# Reading a minibinder's interface with an MpsC domain

The target comes from an unclassified Bacillota protein annotated as a Na+-translocating membrane potential-generating system MpsC domain-containing protein.

Target sequence: MMRTKGQIEAEISQAILKFEKEHIGRGPEEIRAFVVADMIVVRERGVLTPAEIHLAATSDGKELIKQFRACLVQNSRMLLTSMIREITGRETVALHSDVCTSSGERVLVFCLDDDVDVLGERGKK

Starting minibinder, 91 residues: GEESQEDNLKEMIKIVKKFVKYLKKEEEEAKDAEELELLIDYVEELLDQMSYFEKNFIKNDPDFNKKFKEVMDELRELLEYIKELYARKKQ

Backbone model:
């Protein structure tokens, strides 16, 4: 059964949040997914712990936190892309991420092999 | 080329080794027990995340497993040292 954009976005957000809580032990304060044709943008807020905020006060600490967080994403690539495939039926051809230490936000971008099929876009004129 | 899971784990080891050196400097510069507690929390988080990958992805490369174990041991030693410093500052 075809789902609305919002239903698919909610499924993605819930799957990522569950993965983070089960494997990292904590999740962001807020997570939202946006399906934009062949791209999925996931925006997370409140991703830094008090320890990371402290360590990010220096240029070296900031860089290490960004590098380690990027490594966590790439080392979880197979699990993350499998979740996206299960939800959307699409393969991920590129996965990008960045943590902004001043805002405490993270963005993930899944670039897919084709547009996500969503109910409602077909019905609008 | 293409990156493998093994290449991603090797990169993680390199970054964590840099983190260990950085955290040793931060521990030497910590001013109070609250700062040491934050460092304890972060090293515990690193250990948890590294343990996840150790259990789920490292199986069949003895040289890689040795390097991973060395980094984990460095983190555990650092954690115990910071905990000892924390206990002393709480006195």
């Amino acid at each position: 059964m075809m789902r609305t954009k919002g239903q698919i976005e909610a499924e993605i957000s819930q799957a990522i949040l569950k993965f983070e809580k089960e494997h990292i032990g904590r999740g962001p304060e807020e997570i939202r997914a946006f399906v934009v044709a062949d791209m999925i943008v996931v925006r997370e807020r409140g991703v830094l712990t008090p320890a990371e905020i402290h360590l990010a006060a220096t240029s070296d600490g900031k860089e290490l936190i960004k590098q380690f967080r990027a490594c966590l994403v790439q080392n979880s690539r197979m699990l993350l892309t499998s979740m996206i495939r299960e939800i959307t039926g699409r393969e991920t051809v590129a996965l990008h991420s960045d943590v902004c230490t001043s805002s405490g936000e993270r963005v993930l971008v899944f670039c897919l092999d084709d547009d996500v099929d969503v109910l409602g876009e077909r019905g609008k004129k | 080329g293409e990156e493998s899971q093994e290449d991603n784990l090797k990169e993680m080891i390199k970054i964590v080794k840099k983190f260990v050196k950085y955290l040793k400097k931060e521990e030497e510069e910590a001013k109070d027990a609250e700062e040491l507690e934050l460092l304890i929390d972060y090293v515990e988080e690193l250990l948890d995340q590294m343990s996840y990958f150790e259990k789920n992805f490292i199986k069949n490369d003895p040289d890689f497993n040795k390097k991973f174990k060395e980094v984990m041991d460095e983190l555990r030693e650092l954690l115990e040292y910071i905990k000892e410093l924390y206990a002393r500052k709480k006195q």

The site is mostly helical. The target's L55, L64, I65, F68, C71 and L72 form a nonpolar surface, with P50, A51 and H54 at one end, Q74 and N75 at the other, and H23 and R26 alongside. The binder covers it with helices 1 and 2.

Every structure and binding effect here is computed, and none is measured. Each round mutates the parent sequence, the best design so far, and is compared with it. Mutations always refer to the binder.

## The N75 patch and the face of helix 1

What does F53H do in helix 2? Predicted affinity holds about level. Phenylalanine lies against the target's L72 and N75, while the more polar histidine keeps only N75. Some helix 1 contacts with N75 also disappear, without evident cost. The parent sequence stays.

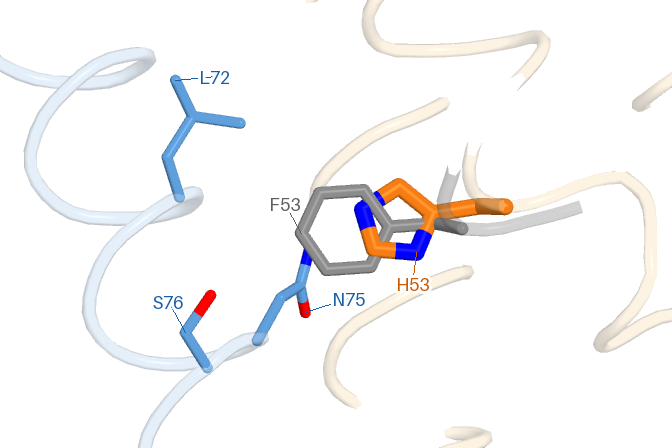
F53H near the target's L72, N75 and S76, with the old side chain gray, the new one orange and target residues blue. The close-ups each come from a single predicted structure, whose polar contacts are dashed; the text goes by what most predictions agree on, which may be fewer bonds.

How does F19Y fare in helix 1? It comes out behind in the prediction and is dropped. Phenylalanine rests on the target's L64, I65 and F68. Tyrosine hydrogen bonds to the backbone of L64 and I65 but stops packing against I65. The new bonds may not repay the cost of fitting a hydroxyl into nonpolar surroundings.

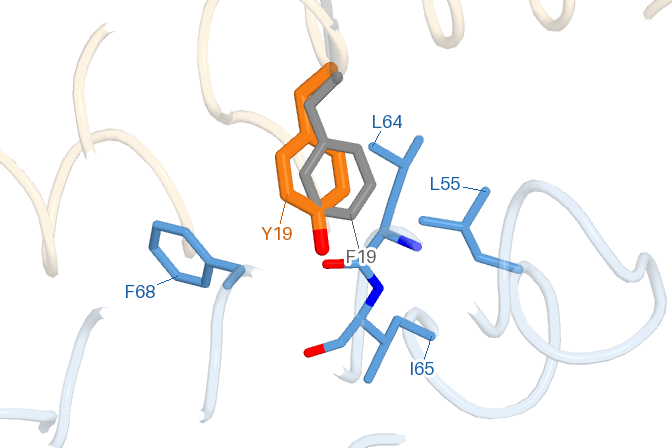
F19Y with the target's L55, L64, I65 and F68.

What follows from I15V, a turn earlier? Predicted affinity rises, and this becomes the parent sequence. Valine meets the same target residues as isoleucine: Q67, F68 and C71. A side chain one carbon smaller may let the helices settle together more easily, though the contacts alone do not explain the gain.

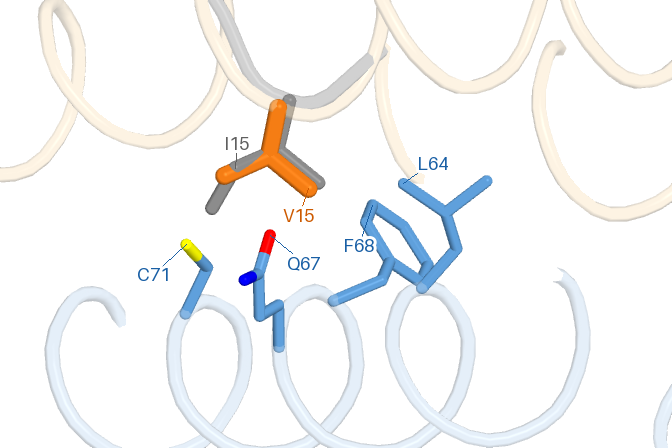
I15V with the target's L64, Q67, F68 and C71.

## Helix 2 and the surface around F68

What happens with L38Y? The prediction hardly moves, so leucine stays. Tyrosine keeps the target's P50 and H54 but gives up A51. Meanwhile the binder's E35 leaves H54, and its E45 gains a hydrogen bond to the target's T49. This end of the site seems to have room for a ring.

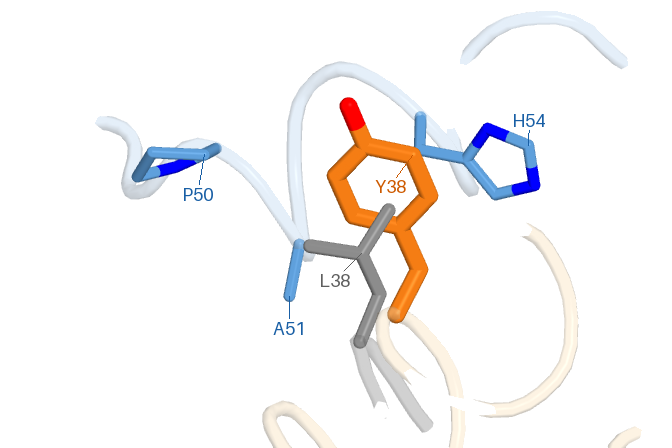
L38Y beside the target's P50, A51 and H54.

How do V16I and Q49D do together? Predicted affinity falls, and neither is kept. Binder position 16 touches the target's F68 before and after. At 49, glutamine lies on F68 and L72, whereas aspartate loses L72 and forms a salt bridge with the target's R26. Extra bulk or a charge beside F68 could be responsible, but the round cannot separate them.

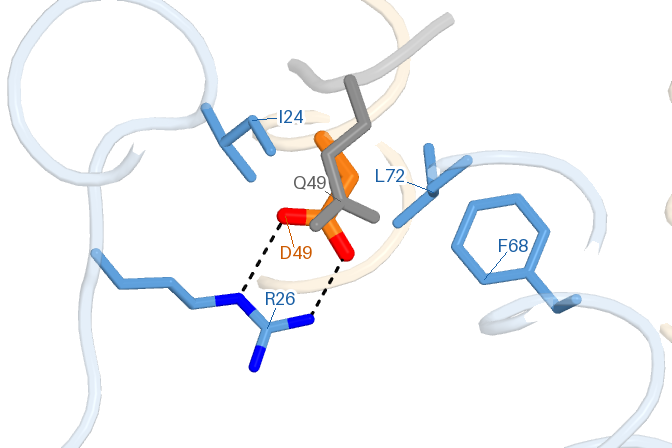
Q49D with the target's I24, R26, F68 and L72.

What is the effect of F53V? Predicted affinity is about the same, and the parent sequence stands. Valine only grazes the target's L72 and N75, where phenylalanine sits against both. Together with F53H, this suggests that the benzene ring is dispensable.

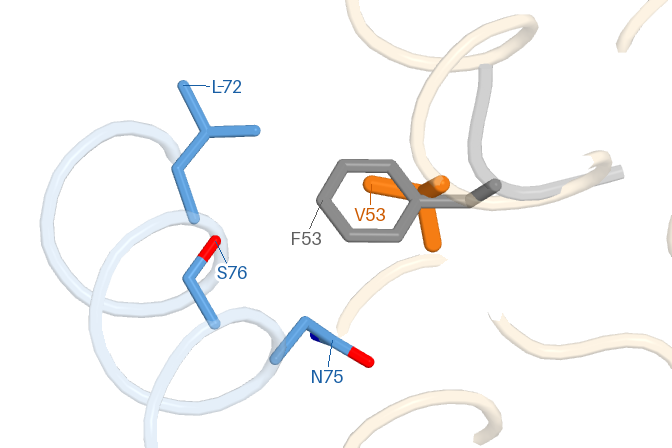
F53V near the target's L72, N75 and S76.

Where does M50F leave the design? It comes out far behind in the prediction and is discarded. Methionine merely brushes the target's F68; phenylalanine packs against it. However, the binder's Q5 and L9 lose their hydrogen bonds to the target's N75. The rigid ring may crowd the centre and displace helix 1, despite contacts gained elsewhere along that helix.

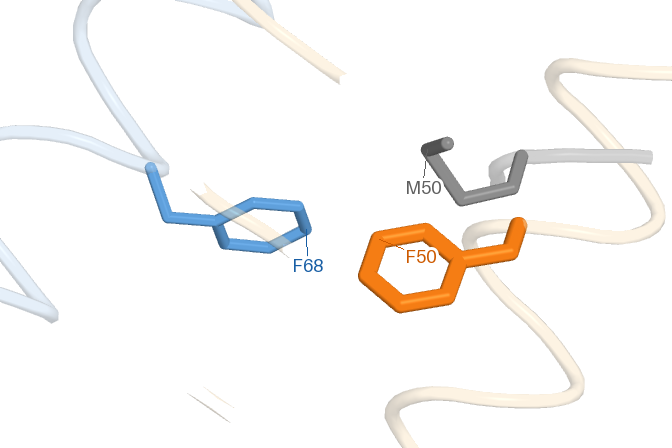
M50F beside the target's F68.

## The binder's N-terminus and the rim of the site

What does G1Q change? Predicted affinity stays level, and the mutation is not retained. Neither residue makes a lasting target contact from this terminal loop, so glutamine's amide has little to offer.

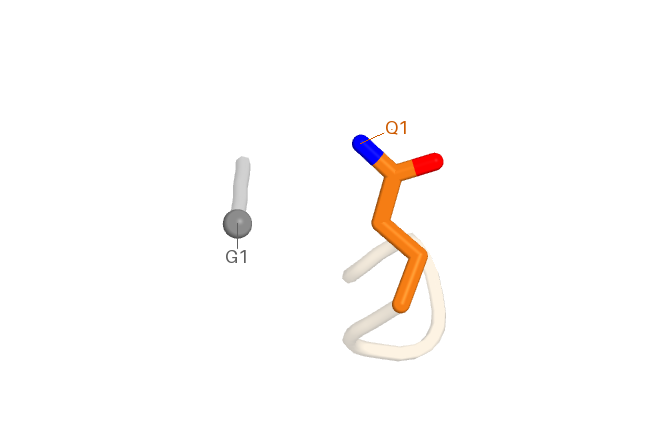
G1Q, with the old binder superimposed on the new pose and no target residue near enough to draw.

How does L38F fare with E45A? Predicted affinity falls, so both are set aside. Phenylalanine keeps leucine's contacts with the target's P50, A51 and H54, while alanine loses glutamate's salt bridge to the target's R26. Since tyrosine is tolerated at 38, losing the acid is a plausible cause, but E45A is never tested alone.

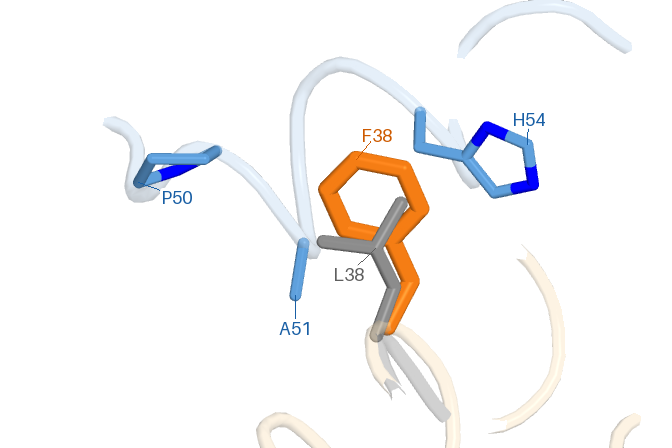
L38F beside the target's P50, A51 and H54.

What comes of N8S with Q49I? The pair draws level in the prediction and is not kept. Serine stays against the target's Q74 and N75 but loses asparagine's hydrogen bond to the Q74 backbone. Isoleucine adds the target's I24 to glutamine's contacts with F68 and L72. The effects may cancel, or both may be small.

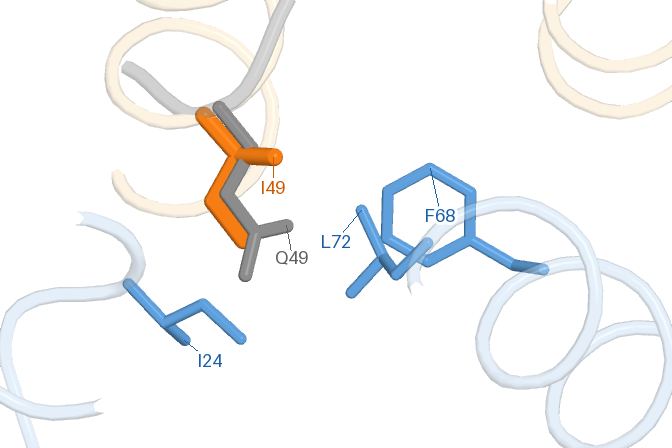
Q49I with the target's I24, F68 and L72.

And N8Y on its own? Predicted affinity is essentially unchanged, so asparagine remains. Tyrosine also loses the bond to the target's Q74, and reaches R77 as well. All three residues at binder position 8 keep a backbone hydrogen bond to N75, which may explain this tolerance.

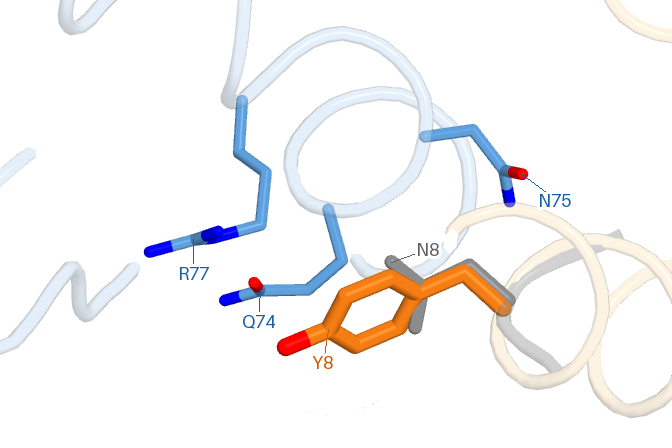
N8Y with the target's Q74, N75 and R77.

What does Y42F do in helix 2? It comes out neither ahead nor behind in the prediction and is left out. The ring still touches the target's E52 and L55, though no longer A51, so the hydroxyl appears to add little.

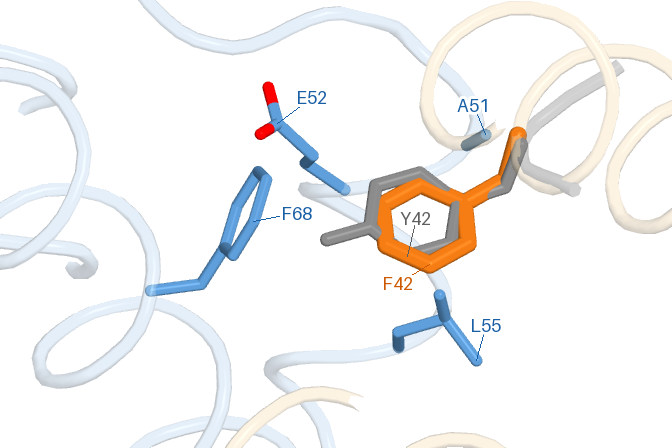
Y42F with the target's A51, E52, L55 and F68.

How does F57M turn out? Predicted affinity barely shifts, and the parent sequence is unchanged. Phenylalanine only skims the target's N75, and methionine has no stable contact. The binder's Q5 also loses its hydrogen bond to N75, suggesting that this bond is not decisive.

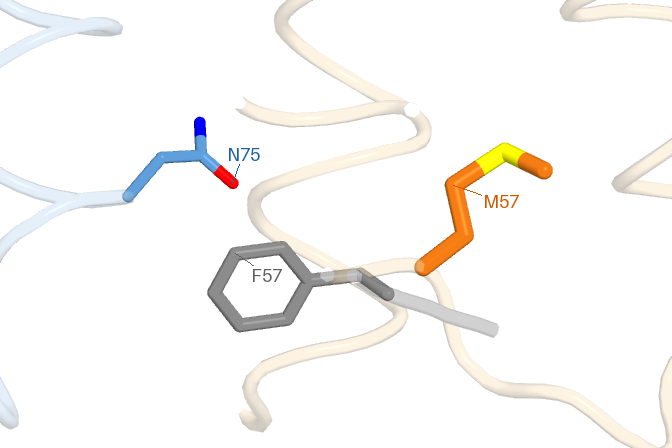
F57M near the target's N75.

## Across the site, from L55 to H23

What results from V16E with E26A? The design comes out behind in the prediction and is dropped. Glutamate takes valine's place against the target's F68. Alanine removes the binder's slight contact from position 26 to the target's H54 and L55, and the binder's L23 also leaves L55. Burying a charge against F68 is a likely penalty, although neither mutation is isolated.

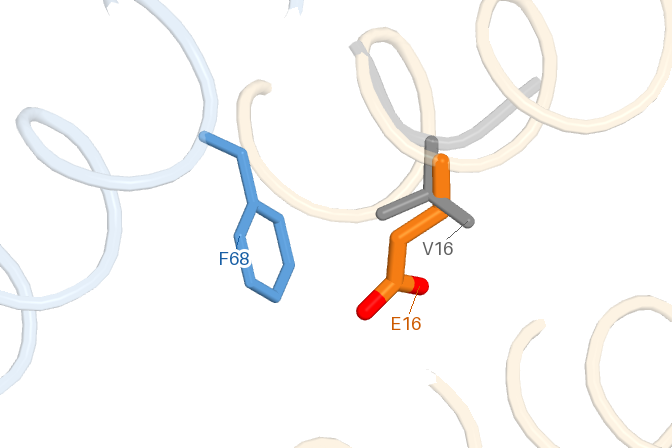
V16E beside the target's F68.

What about E45D? Predicted affinity holds steady, and glutamate stays. The shorter aspartate loses the salt bridge and only just reaches the target's R26 and T49. The bridge itself therefore seems optional, so its loss alone is a doubtful explanation for the E45A round. A nearby negative charge may suffice.

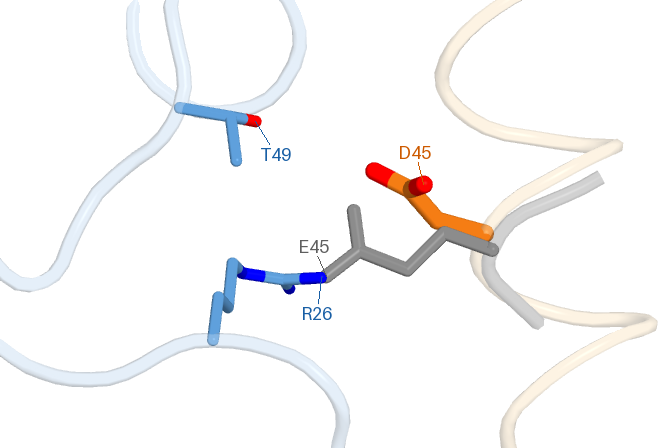
E45D near the target's R26 and T49.

How do F19L and Y22F fare together? Predicted affinity rises, making this the parent sequence. Leucine keeps the target's L64 and F68 but releases I65. At binder position 22, phenylalanine gives up tyrosine's hydrogen bond to the target's T58, keeps D60, G61 and L64, and adds L55. The binder's K18 and E26 gain contacts with L64 and L55, respectively. Trimming both side chains may allow closer nonpolar packing, but the credit belongs to the pair.

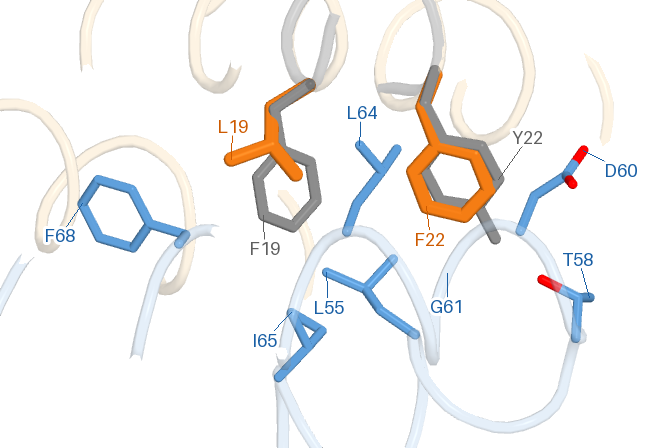
F19L and Y22F with the target's L55, T58, D60, G61, L64, I65 and F68.

What does Q49D do when paired with Y52F? The prediction is about even, and neither is carried forward. Aspartate touches the target's F68 and L72, where glutamine in this parent sequence touches only L72. Phenylalanine keeps tyrosine's contact with the target's H23 and adds its F19 and L79. That packing might offset a cost from aspartate, or aspartate may be harmless here.

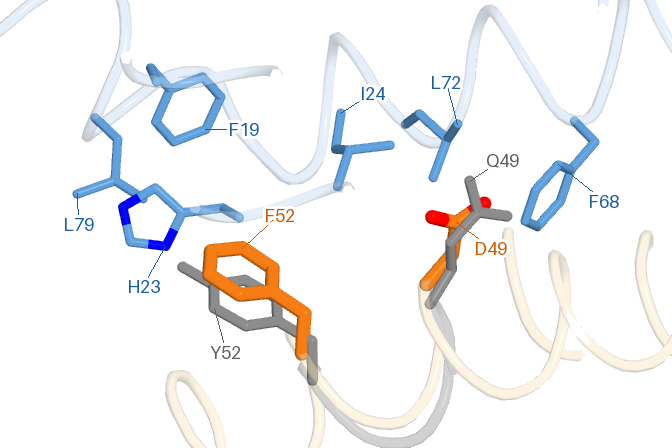
Q49D and Y52F with the target's F19, H23, I24, F68, L72 and L79.

How does L38Y do alongside E84A? Predicted affinity is little changed, so the parent sequence stays. Tyrosine meets the target's P50, A51 and H54, as leucine does, and again brings no apparent gain. Binder position 84, in helix 3, makes no persistent target contact with either side chain.

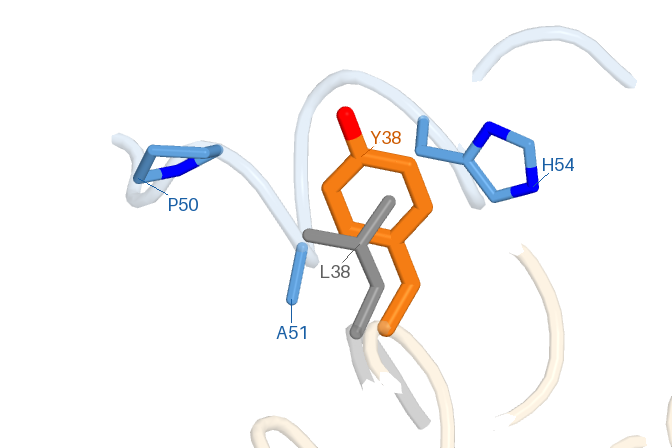
L38Y beside the target's P50, A51 and H54.

## What the target wants from a binder

The best design carries I15V, F19L and Y22F. It comes out far ahead of the start in the prediction, with a confidently modelled interface.

Final sequence: GEESQEDNLKEMIKVVKKLVKFLKKEEEEAKDAEELELLIDYVEELLDQMSYFEKNFIKNDPDFNKKFKEVMDELRELLEYIKELYARKKQ

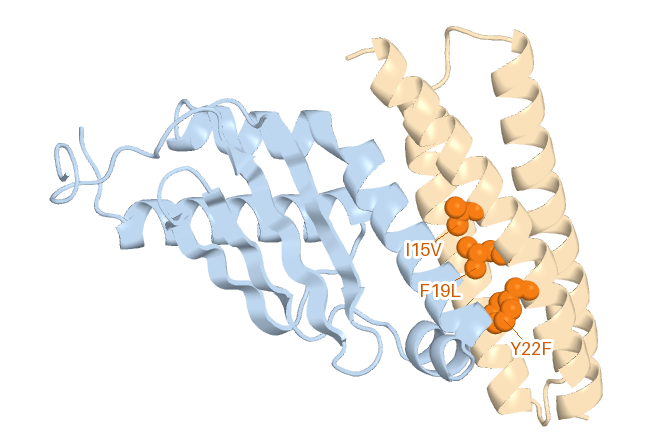
The final complex, with the target pale blue, the binder pale orange and side chains that differ from the start as orange spheres.

The predictions favor a compact, nonpolar face on the binder's helix 1. Valine suits position 15, against the target's Q67, F68 and C71, while leucine at 19 and phenylalanine at 22 together suit the surface from L55 to F68. The binder's M12, V16 and L46 also surround F68, and its L38 and Y42 cover the stretch from P50 to L55.

The rim looks more forgiving. Binder positions 8, 38 and 53 accept varied side chains, 42 takes either tyrosine or phenylalanine, and 45 takes either acid near the target's R26.

The predictions disfavor phenylalanine at binder position 50 most strongly, and also tyrosine at 19. Extra bulk or charge at 16 and alanine at 45 deserve caution, though that evidence comes only from paired mutations. On this target, a good fit around L64 and F68 appears to matter more than added contacts or hydrogen bonds.